# Mutating a minibinder against AlkL

Target, outer membrane protein AlkL from Ectopseudomonas oleovorans: NENYPAKSAGYNQGDWVASFNFSKVYVGEELGDLNVGGGALPNADVSIGNDTTLTFDIAYFVSSNIAVDFFVGVPARAKFQGEKSISSLGRVSEVDYGPAILSLQYHYDSFERLYPYVGVGVGRVLFFDKTDGALSSFDIKDKWAPAFQVGLRYDLGNSWMLNSDVRYIPFKTDVTGTLGPVPVSTKIEVDPFILSLGASYVF

Starting binder: MKLTDENKELLIIILEAMIDAMEDVIDNGGESMYEFLKKLLKAISDDDFDDDDVRELTKDVLQFMLDILKIMLKKVKEAD

The predicted pose of the binder on its target:
Amino acid sequence: NENYPAKSAGYNQGDWVASFNFSKVYVGEELGDLNVGGGALPNADVSIGNDTTLTFDIAYFVSSNIAVDFFVGVPARAKFQGEKSISSLGRVSEVDYGPAILSLQYHYDSFERLYPYVGVGVGRVLFFDKTDGALSSFDIKDKWAPAFQVGLRYDLGNSWMLNSDVRYIPFKTDVTGTLGPVPVSTKIEVDPFILSLGASYVF
Amino acid sequence: MKLTDENKELLIIILEAMIDAMEDVIDNGGESMYEFLKKLLKAISDDDFDDDDVRELTKDVLQFMLDILKIMLKKVKEAD
């Protein structure tokens, strides 16, 4: 029946949505066995300081509910701090990093003004501008990783929306270097959550 | 549906903060973005790009992002 008021504007096939967010990276660090000079050092751990950065994504709606999204951000800096058996080392190393993520998203349109979404994708996590600390000749490997996201957009009118998003990027990577003359290697499980808050515009 | 005055003010605060952050990135962080783009292009194409071309692309990408933010701010200020 045509007497019902139209729902607030939703997405249409062919829409482009640009989003800018302030994002904070939270890392669930888990260090594997630390290999020092060919022997394992038990009970070693690191913590990774978090950083806030600016992120950007652009989504293209292939239908009213399905979008393809490309996500990038200004690189953040990871600062590795020794913990447990290696807490006395202090700052172990630092590195700039950033993911580039291509995702497929499903957007729900069952709510008034609210557009929750979920997504799955693939990303490349890139590391660069490495800085030694207690660990010399610090190296950390780039990785392909799956990416998962849940998000919410709130319609403000005139094609403007507020955006909030959490992305989860599970991956492990190799870290190498030296402590004095002694070679060191380990795997680190990084598994970041990226919390994003910002604004979106529908073109 | 129209933006409320409260939502218009909120968007202006957000966009101005983002413009300030983006200008700081351009002034102080362009090298980091250049390194990121260089590695990304290598990863997706398996080709080496000329360093000067990647630096030009970086400048253009950062300026494009800032220009979009400024257009968005203008649109919010002009909304009824």

All structures and outcomes here are computed rather than measured, so real binding may differ.

## The helices and the N-terminal loop

What does N7A/M33Y/E35K do to the starting binder, the first template?

Prediction: A large predicted loss. In the template, Asn7 touches target Leu156, Met33 grazes the target, and Glu35 lies against target Phe128 near Asp129. Lysine might relieve repulsion from that aspartate, but the variant cannot be placed reliably, leaving the cause unclear.

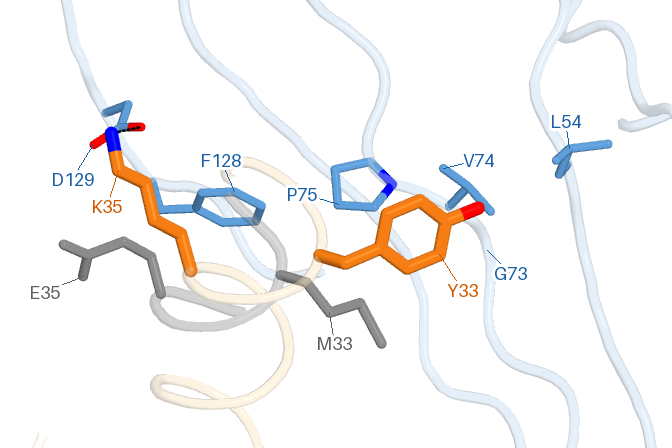
E35K and M33Y near target Pro75, Phe128 and Asp129, with old side chains gray, new ones orange and target residues blue. Throughout, dashed lines are the polar contacts of just the one model drawn; the description keeps to bonds found in a majority of the models.

How does L3M/M65Y/M72L fare?

Prediction: Modelled affinity holds about level, and the template stays. Binder Met3 trades target Trp160 for Asn158, while Tyr65 and Leu72 keep their predecessors' aromatic partners, suggesting some tolerance in helix 3.

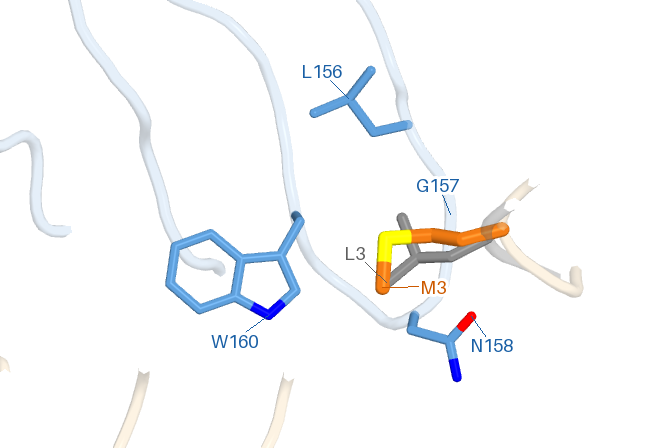
L3M beside target Leu156, Gly157, Asn158 and Trp160.

What follows from M1D/M22Q?

Prediction: Little changes in silico, so neither mutation is kept. Binder Asp1 forms a salt bridge with target Arg113 but sits near the like-charged Asp155, and Gln22 largely leaves target Leu54. Gains and losses may cancel.

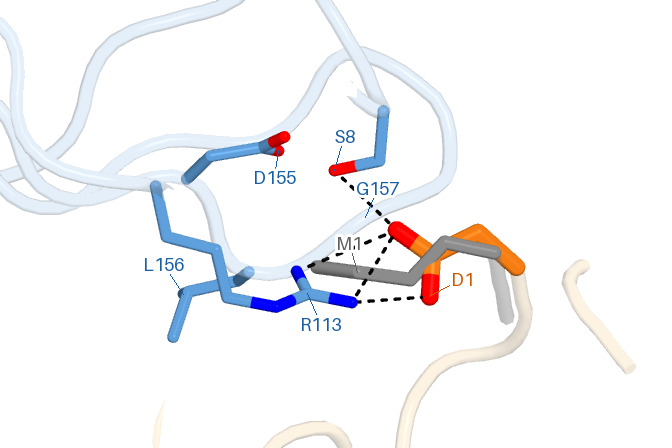
M1D near target Ser8, Arg113 and Asp155.

What happens with M18T/F36V?

Prediction: Predicted affinity falls steeply, and no dependable pose emerges. The template's Met18 rests on target Phe20, Phe22 and Leu54, while its Phe36 spans a patch including target Val72, Pro75, Leu126 and Phe128. Shorter, beta-branched residues may cover less and weaken the helices; either mutation could be responsible.

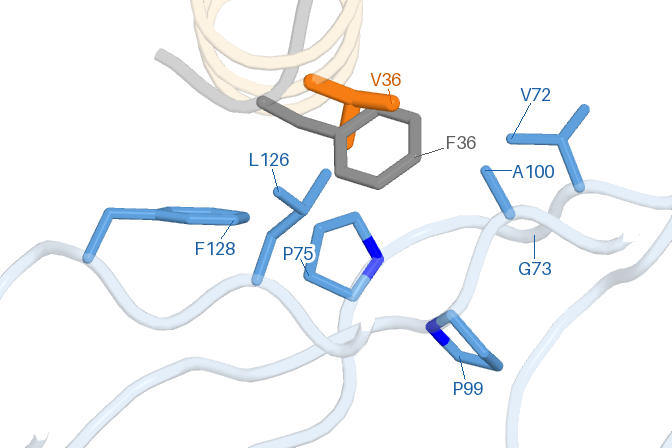
F36V facing target Val72, Pro75, Leu126 and Phe128.

## Helix 1 and its surroundings

How does N7G/I14M/M18A compare?

Prediction: The modelled interface improves slightly, and this variant becomes the template. Where binder Ile14 hardly reached the target, the longer Met14 meets target Phe20, Leu162 and Gly198. Binder Ala18 retains only target Phe20, and Gly7 has no lasting contact. The new packing at 14 may outweigh these losses, though no mutation is isolated.

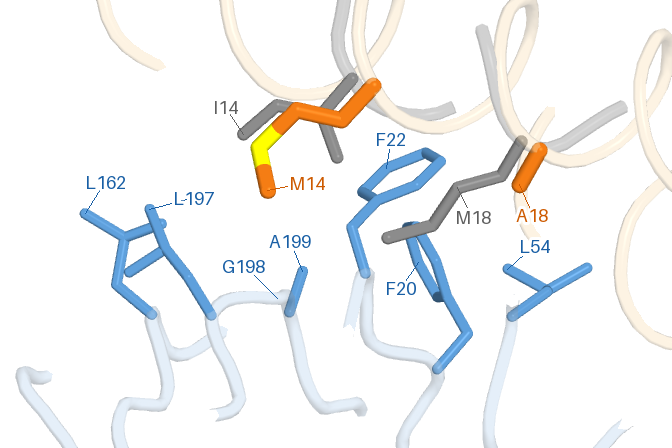
M18A and I14M near target Phe20, Phe22, Leu162 and Gly198.

What is the effect of L3I/L15I?

Prediction: A tie in silico, leaving the template unchanged. Binder Ile3 packs less widely than leucine but preserves the backbone hydrogen bond to target Asn158. Binder Ile15 still meets target Phe20 and Trp160, as befits a similar hydrophobic residue.

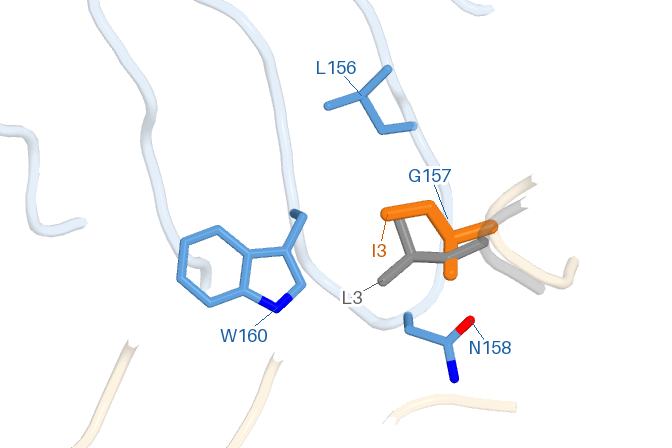
L3I near target Leu156, Asn158 and Trp160.

Where does A18L/S32F/L40M lead?

Prediction: The variant is far less likely to bind, by the model, and has no trustworthy pose. Phenylalanine cannot reproduce binder Ser32's hydrogen bond to target Asp96. Crowding at 18, or altered packing of 40 against target Ala100 and Leu126, could also contribute.

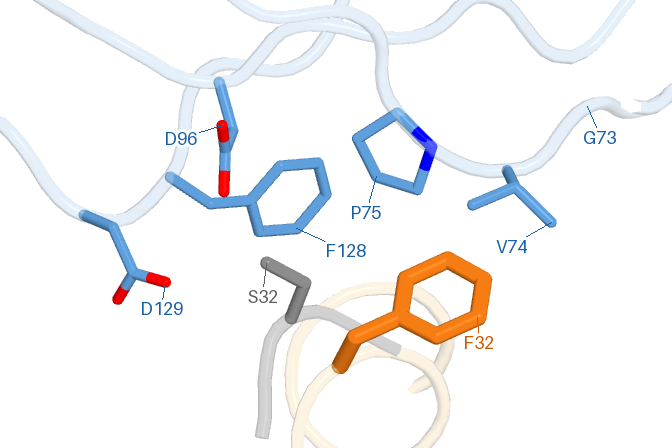
S32F near target Pro75, Asp96 and Phe128.

What about L3I/M33Y/L57I?

Prediction: It underperforms in silico. Binder Ile3 again packs less widely, Tyr33 only skims the target, and Ile57 makes no stable contact. Elsewhere, binder Met14 loses target Leu162 and binder Ser32 loses target Pro75, perhaps reflecting a small shift in fit.

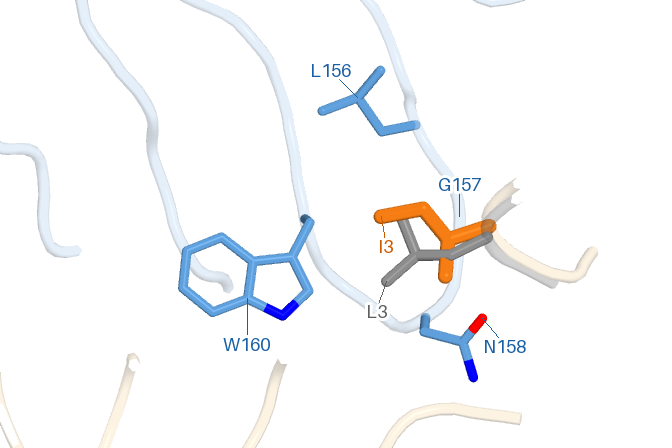
L3I alongside target Leu156, Gly157 and Asn158.

What does A18G/M22Q change?

Prediction: The modelled interface deteriorates. Binder Gly18 nearly loses target Phe20, and polar Gln22 gives up most of methionine's packing on target Leu54 and Phe56. This greasy surface plausibly prefers hydrophobic cover, and glycine may also loosen the helix.

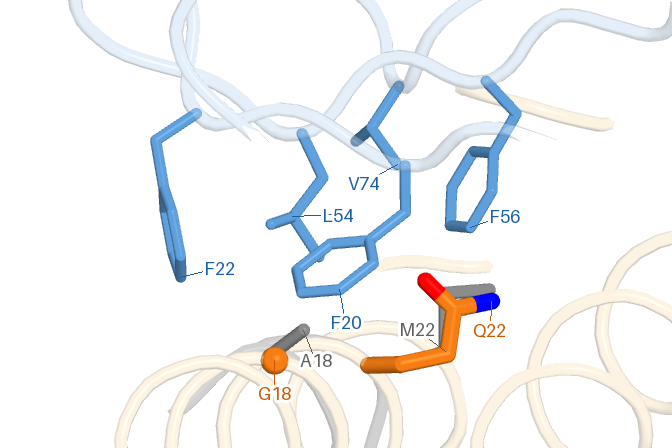
A18G and M22Q opposite target Phe20, Leu54 and Phe56.

## The N-terminus and the target's strand faces

How does the model respond to M1W/K2L/L10H?

Prediction: With a large predicted loss, and no reliable placement. The template's Met1 nestles against target Arg113 and Leu156, its Lys2 is peripheral, and its Leu10 meets target Leu162. Bulky tryptophan or polar histidine might disrupt these sites, but the cause is unresolved.

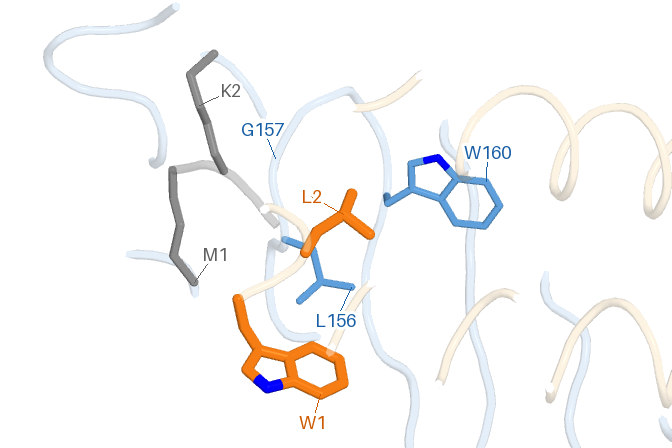
M1W and K2L near target Leu156, Gly157 and Trp160, with the old binder laid onto the new pose.

What comes of L3I/A21R?

Prediction: Predicted affinity rises sharply, and both mutations enter the template. Binder Arg21 lies against target Leu54, which alanine scarcely reached, presumably using its long aliphatic stem; no salt bridge appears. Binder Ile3 touches target Leu156, Asn158 and Trp160. Earlier variants containing L3I brought no gain, making arginine the likelier cause, although its modest contact hardly explains the size.

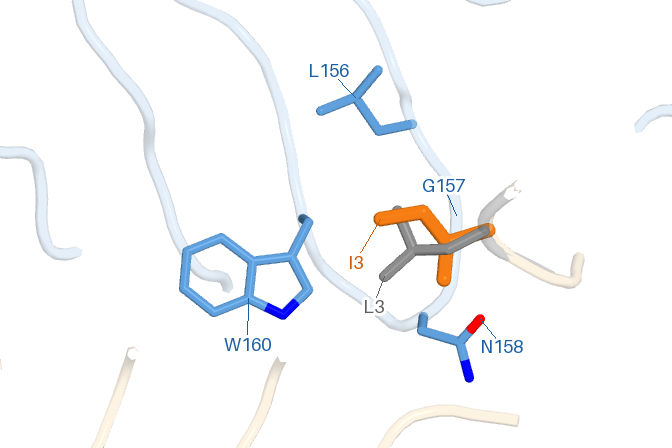
L3I with target Leu156, Asn158 and Trp160.

How does M1S/M33F perform?

Prediction: It is probably less likely to bind, by the model. Binder Ser1 keeps the backbone hydrogen bond to target Asn158 but sheds methionine's packing. Binder Phe33 only brushes target Pro75, which binder Phe36 also loses, so the added ring may fit awkwardly.

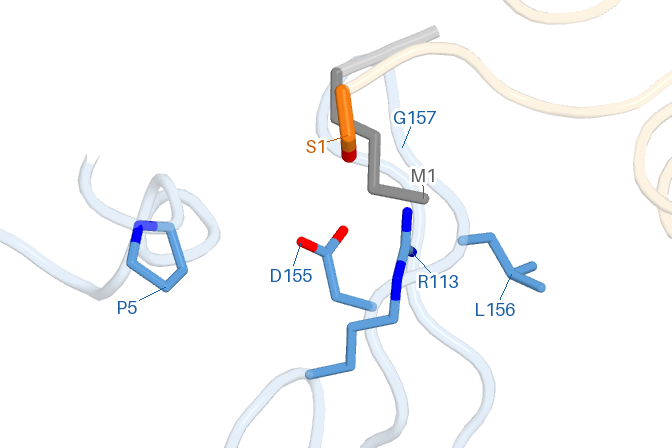
M1S near target Arg113, Leu156 and Gly157.

## Helices 2 and 3

What results from M1H/F36W/M72F?

Prediction: Expected affinity is about the same, and the template stands. Binder His1 adds hydrogen bonds to target Arg113 and Asp155, while Trp36 covers most of phenylalanine's patch. Binder Phe72 leaves target Phe20 but reaches Tyr201 and Phe203. Both helix positions seem to accommodate larger aromatics.

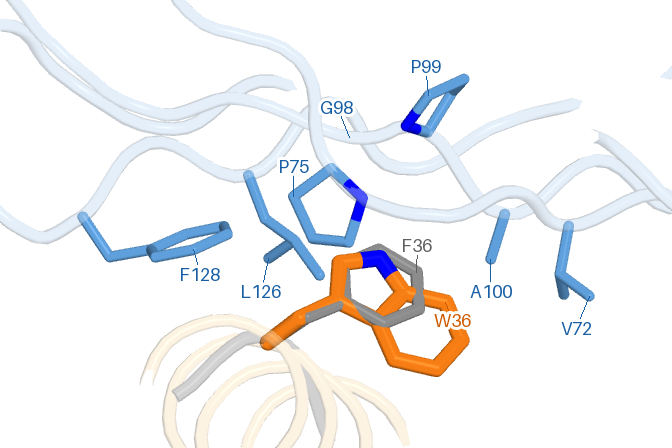
F36W among target Val72, Pro75, Leu126 and Phe128.

And S32H/M72Q/D80H?

Prediction: The modelled interface deteriorates badly. Binder His32 still hydrogen-bonds to target Asp96 but loses Pro75, and binder Gln72 keeps target Trp160 but loses Phe20. Binder His80 has no persistent partner. Helix 1 also loses packing on target Leu54, so poorer hydrophobic coverage is a plausible explanation.

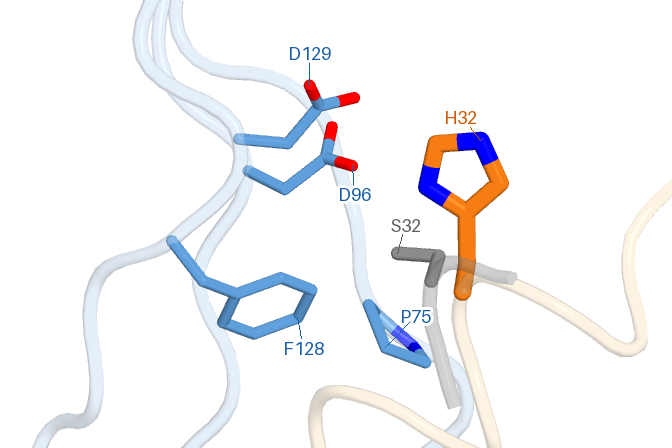
S32H beside target Pro75 and Asp96.

## Around target Phe20, Leu54 and Phe56

What does L15E/M33F bring?

Prediction: A predicted loss. Binder Glu15 still touches target Phe20 and Trp160, but placing a carboxylate against these rings probably carries a desolvation cost. As in the earlier M33F variant, binder Phe36 loses target Pro75, so both mutations may contribute.

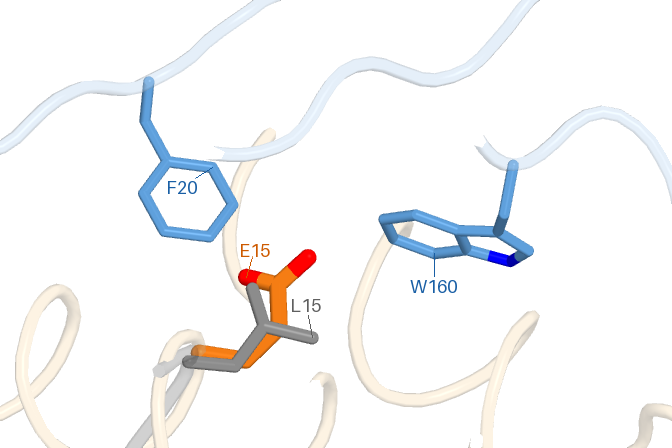
L15E against target Phe20 and Trp160.

How does M14F/S32N/E35Y measure up?

Prediction: It underperforms the template in silico. Binder Phe14 exchanges target Leu162 for Phe22 and Ala199, while binder Leu15 and Ala18 lose target Phe20, possibly displaced by the ring. Binder Asn32 lacks the hydrogen bond to target Asp96, and Tyr35 simply retains target Phe128.

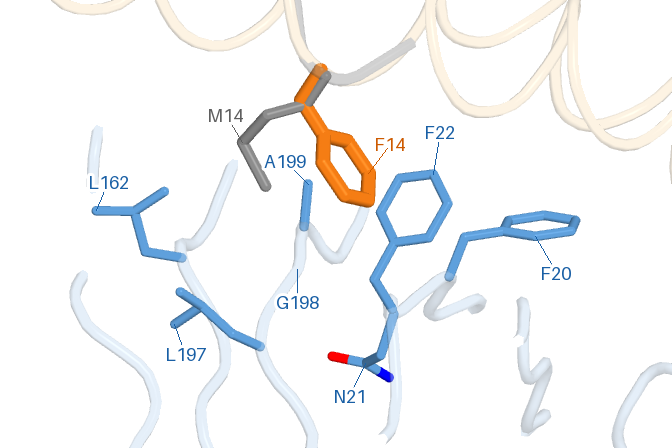
M14F near target Phe20, Phe22, Leu162 and Ala199.

What happens when A18M/R21A restores two starting residues?

Prediction: Predicted affinity falls a long way. Binder Ala21 no longer reaches target Leu54. Binder Met18 regains its broad contacts, but Met14 loses target Phe20 and Leu162, suggesting that the methionines compete for space. The result supports a role for Arg21 without isolating it.

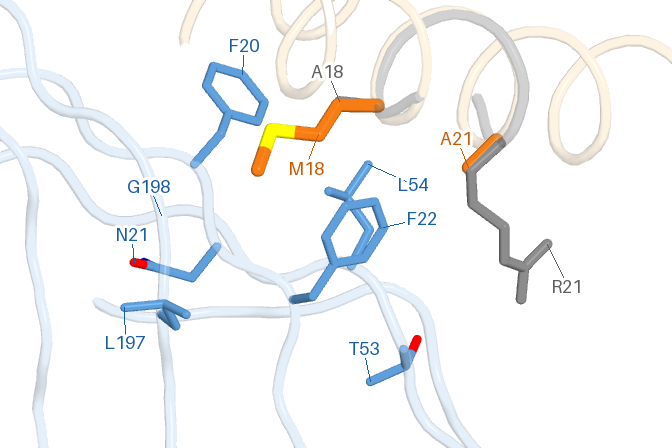
A18M and R21A facing target Phe20, Phe22 and Leu54.

What does M1S/M65F do?

Prediction: It outperforms in silico and becomes the template. Binder Phe65 keeps target Phe56 and adds Val72, extending the hydrophobic cover. Binder Ser1 hydrogen-bonds to target Arg113 and retains the backbone bond to Asn158. Since M1S earlier accompanied a probable loss, Phe65 seems the likelier contributor.

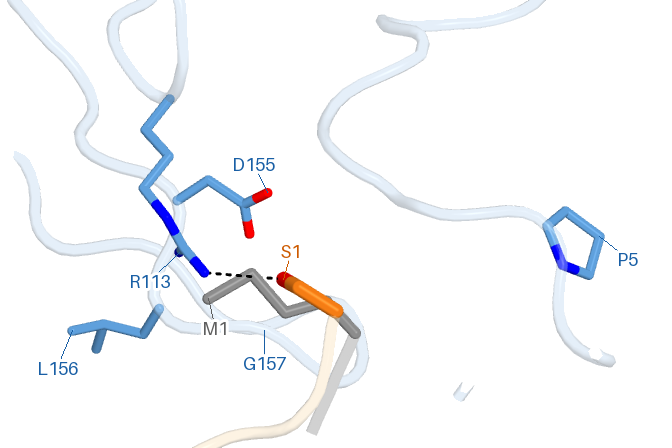
M1S beside target Arg113, Asp155 and Leu156.

## The whole interface

The best design carries M1S/L3I/N7G/I14M/M18A/A21R/M65F and is far more likely to bind than the start, by the model.

Final binder: SKITDEGKELLIIMLEAAIDRMEDVIDNGGESMYEFLKKLLKAISDDDFDDDDVRELTKDVLQFFLDILKIMLKKVKEAD

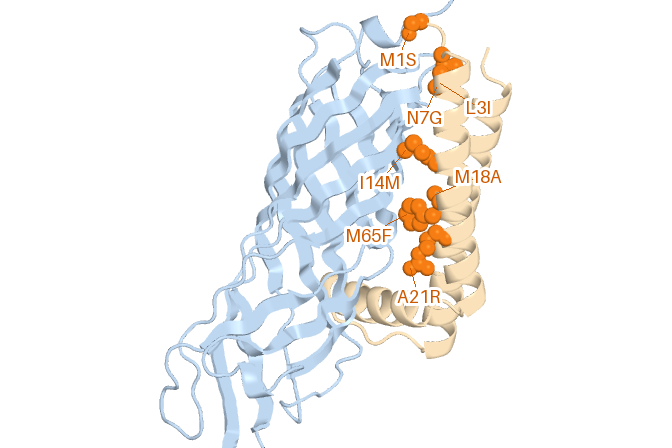
The final complex, with the target pale blue, the binder pale orange and side chains that differ from the start as orange spheres.

The predictions favor broad hydrophobic coverage of AlkL's strands. In binder helix 1, that means flexible Met14 beside small Ala18, with leucine or isoleucine at 15, around target Phe20, and long Arg21 and Met22 over target Leu54. Helix 2 appears to need an aromatic at 36 and is best served by Ser32, which both touches target Pro75 and hydrogen-bonds to Asp96. Binder Lys39 forms a salt bridge with target Asp142 but is never varied.

In helix 3, the model favors Phe65 against target Phe56 and Val72, and a hydrophobic residue at 72 beside target Trp160. The N-terminal loop accepts several side chains, usually retaining backbone bonding to target Asn158.

Judging from combined mutations, the changes to avoid are charge at binder position 15, glycine or extra bulk at 18 beside Met14, replacement of Ser32, aromatics at 33, a small residue at 36 and a polar one at 72.